Scientist: The target is a UspA domain-containing protein, with the sequence: MKILIAYDGSDSSKKAVELVSKIVKSGDEVVLLTVIPAELLSSTFTKMLLPTIDLSSVAKDSSFKERAEETLREAAKKIENKVAKVETVVETGDPADEILVTAKSKACDLIVVGYKGYGREGRFLIGSVTDKVVRHAYCSVMVVR

The starting minibinder is: QSLYEILANLIKAGKNQEEKERNAKRFLERVQKQGLLEEPYDSEELSAMAFRYVIIIEAIESQ

Here is the predicted structure of the unmutated complex.
Amino acid sequence: MKILIAYDGSDSSKKAVELVSKIVKSGDEVVLLTVIPAELLSSTFTKMLLPTIDLSSVAKDSSFKERAEETLREAAKKIENKVAKVETVVETGDPADEILVTAKSKACDLIVVGYKGYGREGRFLIGSVTDKVVRHAYCSVMVVR
Amino acid sequence: QSLYEILANLIKAGKNQEEKERNAKRFLERVQKQGLLEEPYDSEELSAMAFRYVIIIEAIESQ
Repeated sequence: MKILIAYDGSDSSKKAVELVSKIVKSGDEVVLLTVIPAELLSSTFTKMLLPTIDLSSVAKDSSFKERAEETLREAAKKIENKVAKVETVVETGDPADEILVTAKSKACDLIVVGYKGYGREGRFLIGSVTDKVVRHAYCSVMVVR
Repeated sequence: QSLYEILANLIKAGKNQEEKERNAKRFLERVQKQGLLEEPYDSEELSAMAFRYVIIIEAIESQ
């Protein structure tokens, strides 16, 4: 089975990695995906933080992607010895779109997303990312709290 | 000292990935209290923002 885990460093995504590590078999493959939201890169605060850097250009540079994927590999260590392959992927864009596109291009059988309640009791509507993934995924989706 | 320099130094001071993320999150909590973020974020949202800024800044600093 090939499993995509959407990882963003939240407690929910860390729990998702831990849960998947308990259910995988040695023949399984994992894609660990982090999406840097384009909305974050264009935000007022990010522009204040990084005023002289064109992040849309930097985020596409191969050395930037390699370093970012190296940071993500620390999260993969819990699964790495339990499966046939772990691939770390960093993309920039709309999180739901990148999750769906990556899952399809990698032929994943399962998408795992952490619960990202932007607000209490669904005030942020099960996160627009999770809702869009569940509605449009071609495969099974697991939501982890 | 700029906001970038403050955050980059806090990340660099972390001994491991967990500490780097914690340091970045605490920085974002202070920034939010000062009214510099666009919206009120909860703790889990700040953790995700912190992780993403750690990735971005470490990638920038390695170039």

Colleague: All structures and binding effects here are model predictions, so experiments might show something different.

Scientist: The first candidate is Glu58→Asp in binder helix 3, where the glutamate hydrogen-bonds to target Thr71. What happens?

Colleague: Predicted affinity is about the same, so the starting design remains the reference, our best so far. The shorter aspartate makes no steady target contact, suggesting that this hydrogen bond contributes little.

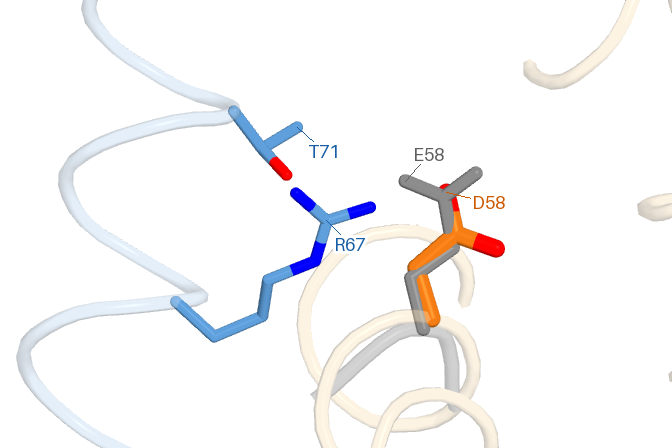
Glu58→Asp near target Arg67 and Thr71, with the old side chain gray, the new one orange and target residues blue. These views use one predicted model apiece and draw its polar contacts as dashes; the discussion ignores those that don't recur across predictions.

Scientist: What about Tyr4→Trp with Phe51→Tyr? Tyr4, in helix 1, touches target Leu50, while Phe51, in helix 3, lies against target Tyr7, Asp8, Gly9 and Thr34.

Colleague: That candidate comes out far behind in the prediction and is dropped. The binder shifts: Trp4 meets target Leu40 and Phe64, with a backbone hydrogen bond to Leu40, and Tyr51 moves to target Lys116. The larger rings may not fit the original arrangement, but neither can be blamed alone.

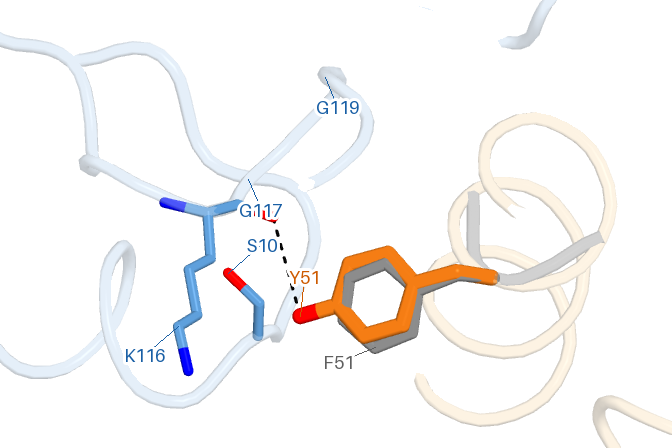
Phe51→Tyr, with the old binder laid onto the new pose, near target Ser10, Lys116, Gly117 and Gly119.

Scientist: Binder loop residue Glu38 touches target Thr44 and hydrogen-bonds to the backbone of Thr44 and Phe45. How does Glu38→Leu fare?

Colleague: It is roughly level by the score, and the reference stays. Leucine still touches Thr44, but its side chain cannot hydrogen-bond, so those bonds seem dispensable here.

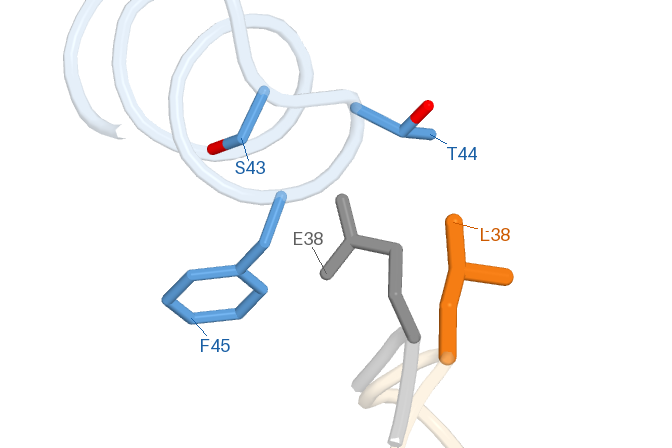
Glu38→Leu beside target Ser43, Thr44 and Phe45.

Scientist: And Glu38→Met, replacing the same contacts?

Colleague: Predicted affinity again hardly moves, and glutamate stays. Methionine has no lasting target contact, while binder Arg52 gains a salt bridge to target Asp8 and binder Ile55 reaches target Thr34, which may compensate.

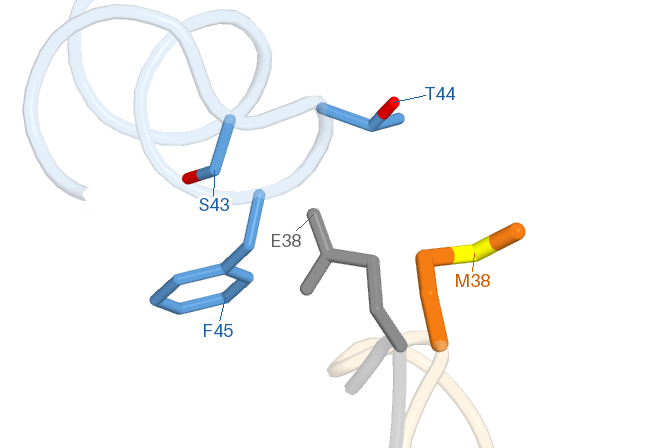
Glu38→Met beside target Ser43, Thr44 and Phe45.

Scientist: Ile55, in helix 3, rests on target Ala68 and Thr71. What does Ile55→Arg do?

Colleague: Predicted affinity decreases, so isoleucine is kept. Arginine touches and hydrogen-bonds to Thr71 but leaves Ala68, and binder Ile60 loses target Leu50. A long, charged side chain probably suits this patch less than a branched hydrophobic one.

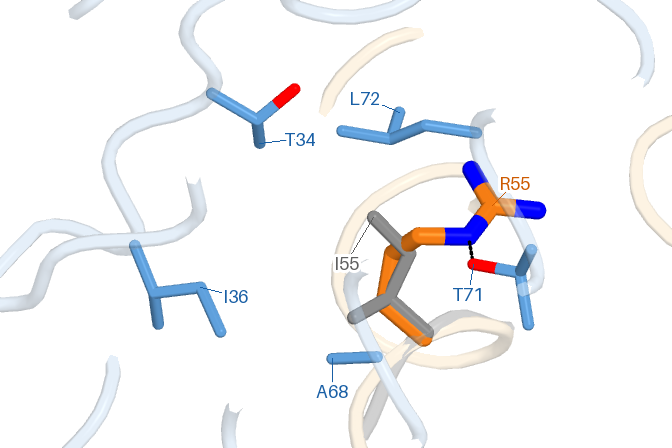
Ile55→Arg among target Thr34, Ile36, Ala68, Thr71 and Leu72.

Scientist: Next is Glu44→Ser in helix 3. The glutamate touches target Ser10 and the similarly charged Asp11, and hydrogen-bonds to target Ser12.

Colleague: The prediction is about even, leaving the reference unchanged. Serine only grazes Ser10 and Asp11. Relief of charge repulsion may offset the lost hydrogen bonds.

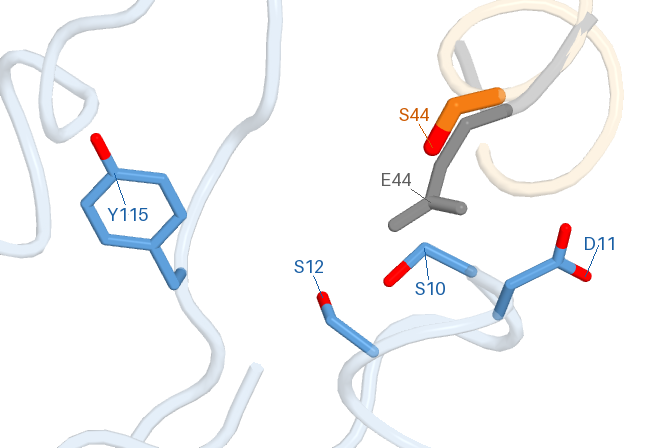
Glu44→Ser near target Ser10, Asp11, Ser12 and Tyr115.

Scientist: Ala59, late in helix 3, contacts target Phe64 and Arg67. What comes of Ala59→Tyr?

Colleague: Predicted affinity increases, and this candidate becomes the reference. Tyrosine keeps those contacts, reaches target Val58 and Ser63, and hydrogen-bonds to target Asp61. Its ring probably covers surface that alanine leaves exposed, while its hydroxyl finds a polar partner. Elsewhere, binder Arg52 gains a salt bridge to target Asp8.

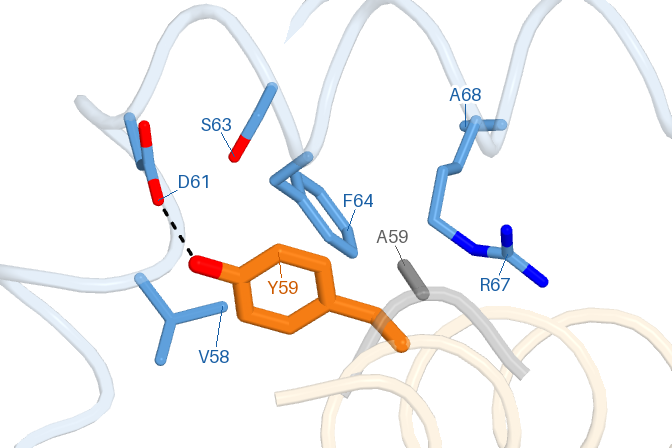
Ala59→Tyr among target Val58, Asp61, Ser63, Phe64 and Arg67.

Scientist: With Tyr59 carried forward, what about Ala48→Ser? This helix 3 alanine sits against target Asp8.

Colleague: It about ties with the reference in the prediction and is not retained. Serine keeps the contact and adds a hydrogen bond to Asp8, which may only repay the cost of taking polar groups out of water.

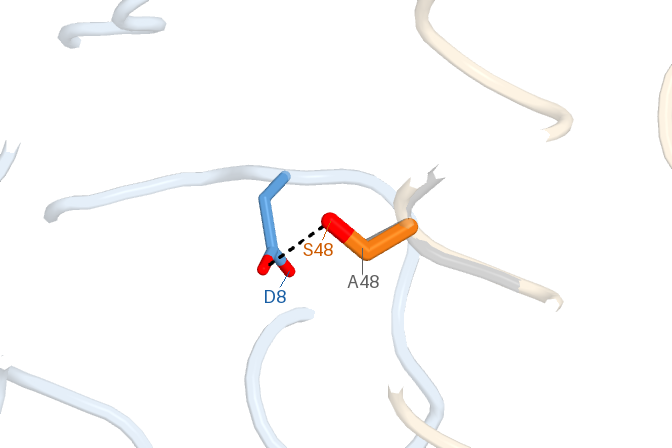
Ala48→Ser beside target Asp8.

Scientist: Binder loop residue Glu39 has no steady target partner. Does Glu39→Arg matter?

Colleague: Predicted affinity is essentially unchanged, as is the reference. Arginine finds no steady partner either, which probably explains why reversing the charge does so little.

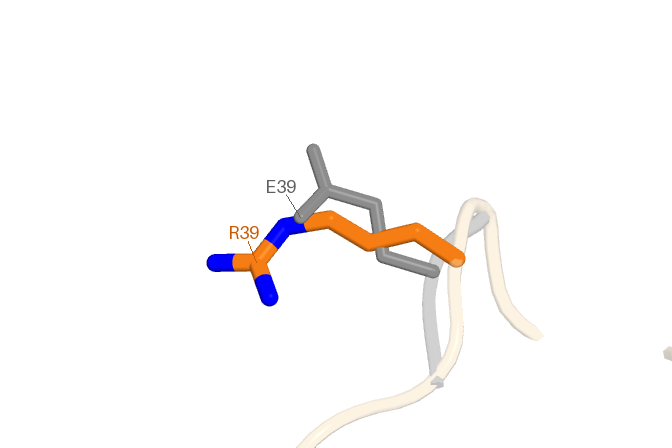
Glu39→Arg, with no target residue close enough to be drawn.

Scientist: Suppose Glu39→Arg comes with Arg52→Asn. In helix 3, Arg52 pairs with target Asp8, hydrogen-bonds to the backbone of target Val35, and touches neighbouring Ile36, Pro37 and Leu40.

Colleague: This candidate is superior by the score, and both substitutions enter the reference. Asn52 touches only Leu40, while Arg39 lies against target Arg120 despite their like charges. Since Glu39→Arg alone changes little, Asn52 probably matters, by itself or in combination. The contacts do not explain the gain.

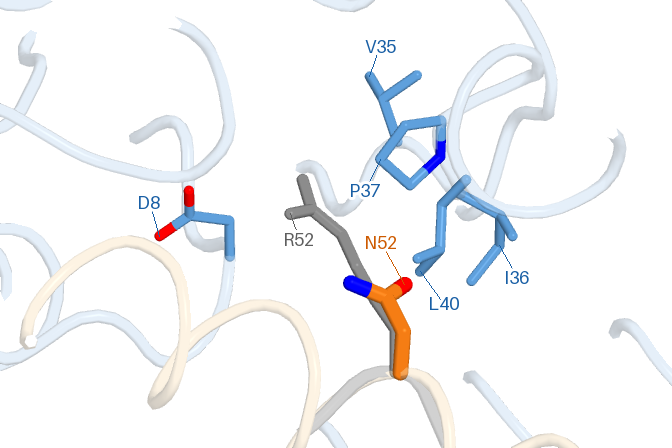
Arg52→Asn near target Asp8, Val35, Ile36, Pro37 and Leu40.

Scientist: Now take Tyr53→Gln with Tyr59→Arg. Tyr53, in helix 3, contacts target Leu40, Phe45, Thr46 and Leu49, hydrogen-bonding to Thr46. Tyr59 currently touches target Val58, Ser63 and Phe64 and bonds to Asp61.

Colleague: Predicted affinity decreases sharply, so both tyrosines stay. Gln53 only brushes its neighbours, and Arg59 forms a salt bridge with Asp61 but loses Val58. Lost aromatic packing is a plausible cause, though this candidate cannot separate the two sites.

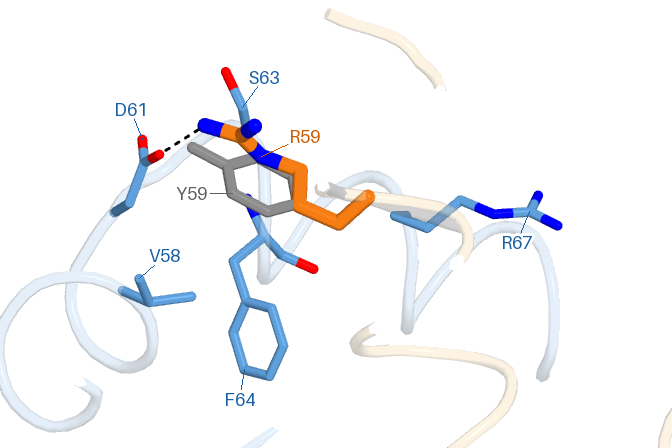
Tyr59→Arg among target Val58, Asp61, Ser63, Phe64 and Arg67.

Scientist: Binder Ala48 now touches target Tyr118 as well as Asp8. How about Ala48→Val?

Colleague: It comes out about level in the prediction, so alanine remains. Valine additionally reaches target Ser10 and Gly117, suggesting room for a little more bulk but no clear reward.

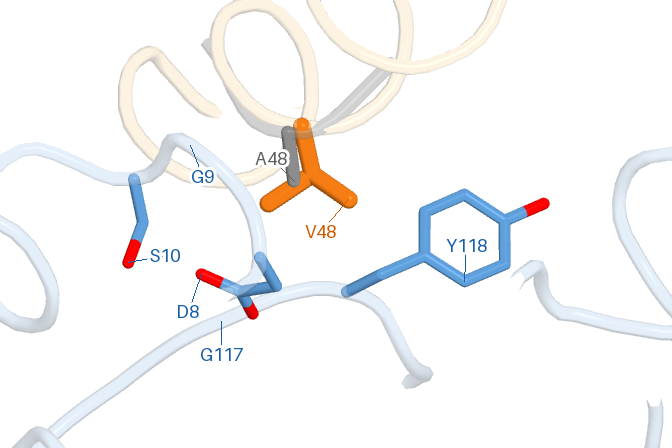
Ala48→Val near target Asp8, Gly9, Ser10, Gly117 and Tyr118.

Scientist: Glu21, in helix 2, forms a salt bridge with target Lys14. What follows from Glu21→Asp?

Colleague: There is little change in predicted affinity, and the reference stands. The shorter side chain loses the bridge, so that pairing probably adds little.

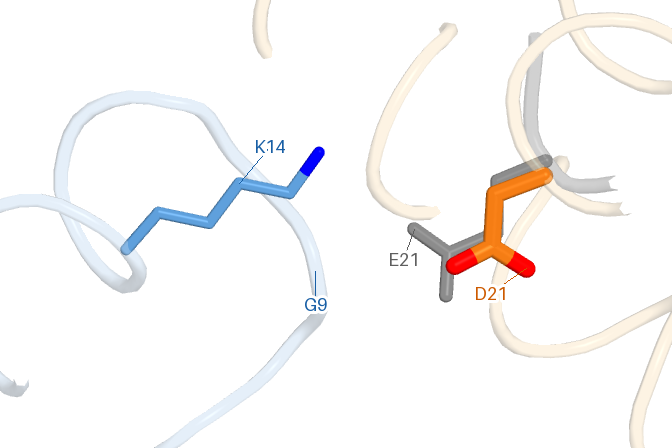
Glu21→Asp near target Gly9 and Lys14.

Scientist: What about Arg39→Gln with Tyr59→Arg? Arg39 lies against target Arg120, and Tyr59 meets target Val58, Asp61, Ser63 and Phe64.

Colleague: The pair is far inferior by the score and is discarded. Gln39 has no steady target contact. Arg59 makes a salt bridge to Asp61 and a hydrogen bond to Ser63 but again misses Val58. Polar bonds may not replace the ring's packing, although either substitution could contribute.

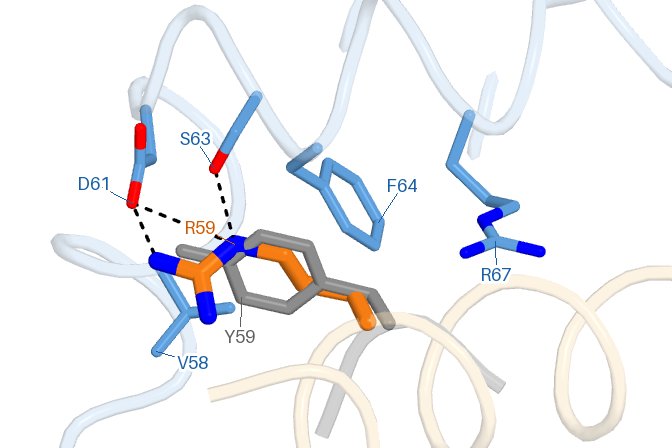
Tyr59→Arg near target Val58, Asp61, Ser63, Phe64 and Arg67.

Scientist: Consider Val31→Leu with Glu45→Pro. Val31, in helix 2, touches target Phe45. Binder Glu45, in helix 3, lies against target Tyr118 and Gly119, hydrogen-bonding to the latter's backbone.

Colleague: The prediction puts this candidate far behind, and neither substitution is kept. Leu31 still touches Phe45, but Pro45 only skims target Ser10, Lys116 and Tyr118. Proline loses the hydrogen bond and may distort the helix, though its effect is not isolated from leucine's.

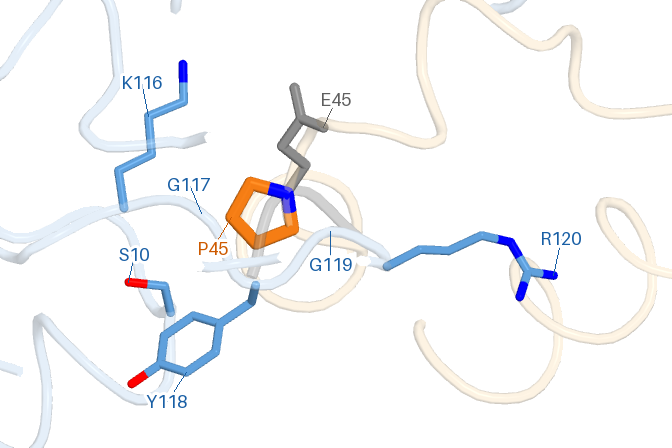
Glu45→Pro near target Ser10, Lys116, Tyr118 and Gly119.

Scientist: And Tyr59→Arg alone, replacing the tyrosine that meets target Val58, Asp61, Ser63 and Phe64?

Colleague: Predicted affinity decreases, so Tyr59 stays. Arginine touches Ser63 and Phe64 and hydrogen-bonds to Ser63, but loses Val58 and Asp61, while binder Ile55 and Ile60 also lose packing. The ring probably helps seat this end of the helix. Both paired candidates containing Arg59 fall further, suggesting that Tyr53→Gln and Arg39→Gln each add a cost in that setting.

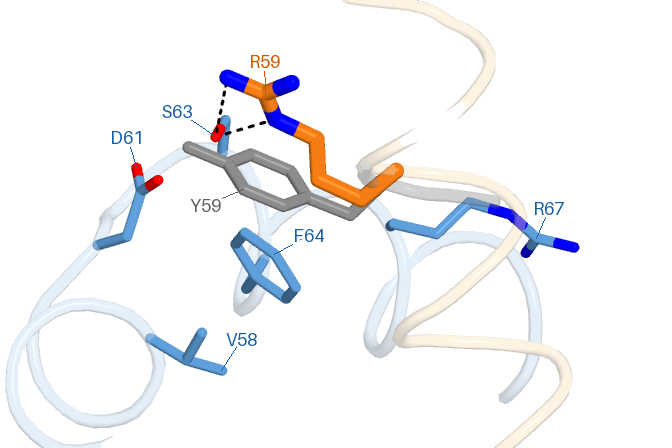
Tyr59→Arg beside target Val58, Asp61, Ser63, Phe64 and Arg67.

Scientist: Which design is best overall?

Colleague: The one carrying Glu39→Arg, Arg52→Asn and Ala59→Tyr, which comes out far ahead of the start in the prediction and has a confidently modelled interface. Its sequence is: QSLYEILANLIKAGKNQEEKERNAKRFLERVQKQGLLERPYDSEELSAMAFNYVIIIEYIESQ

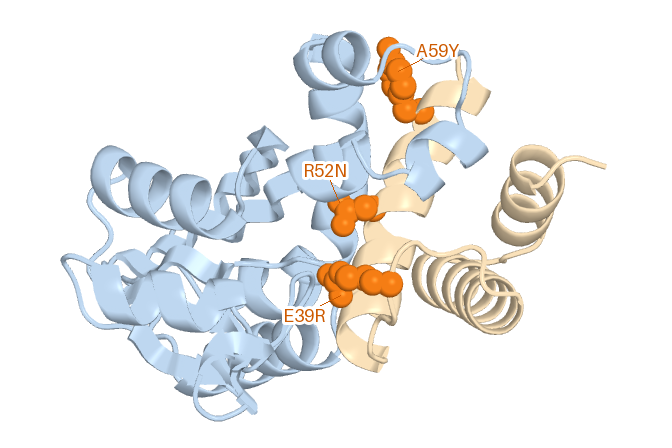
The whole final complex, with the target pale blue, the binder pale orange and side chains that differ from the start as orange spheres.

Scientist: So what does this target want from a binder?

Colleague: The predictions favor aromatic and hydrophobic packing along binder helix 3. The clearest cases are tyrosine at 59, against target Val58 and Phe64 and bonded to Asp61, and isoleucine at 55, against target Ala68 and Thr71. Paired substitutions also support, less directly, keeping Phe51 by target Tyr7, Tyr53 among target Leu40, Phe45 and Leu49, and Glu45 by target Gly119. Binder Leu28, Val31 and Leu37 add hydrophobic cover for target Phe45. Asn52 with Arg39 is favored too, for reasons the contacts leave unclear.

Binder positions 21, 38, 44, 48 and 58 tolerate the substitutions tried, so an individual polar bond is a poor guide to predicted affinity. The predictions argue against arginine at 55 or 59 and, with less certainty about the culprit, against enlarging the rings at 4 and 51 together, putting glutamine at 53 or 39, or pairing proline at 45 with leucine at 31.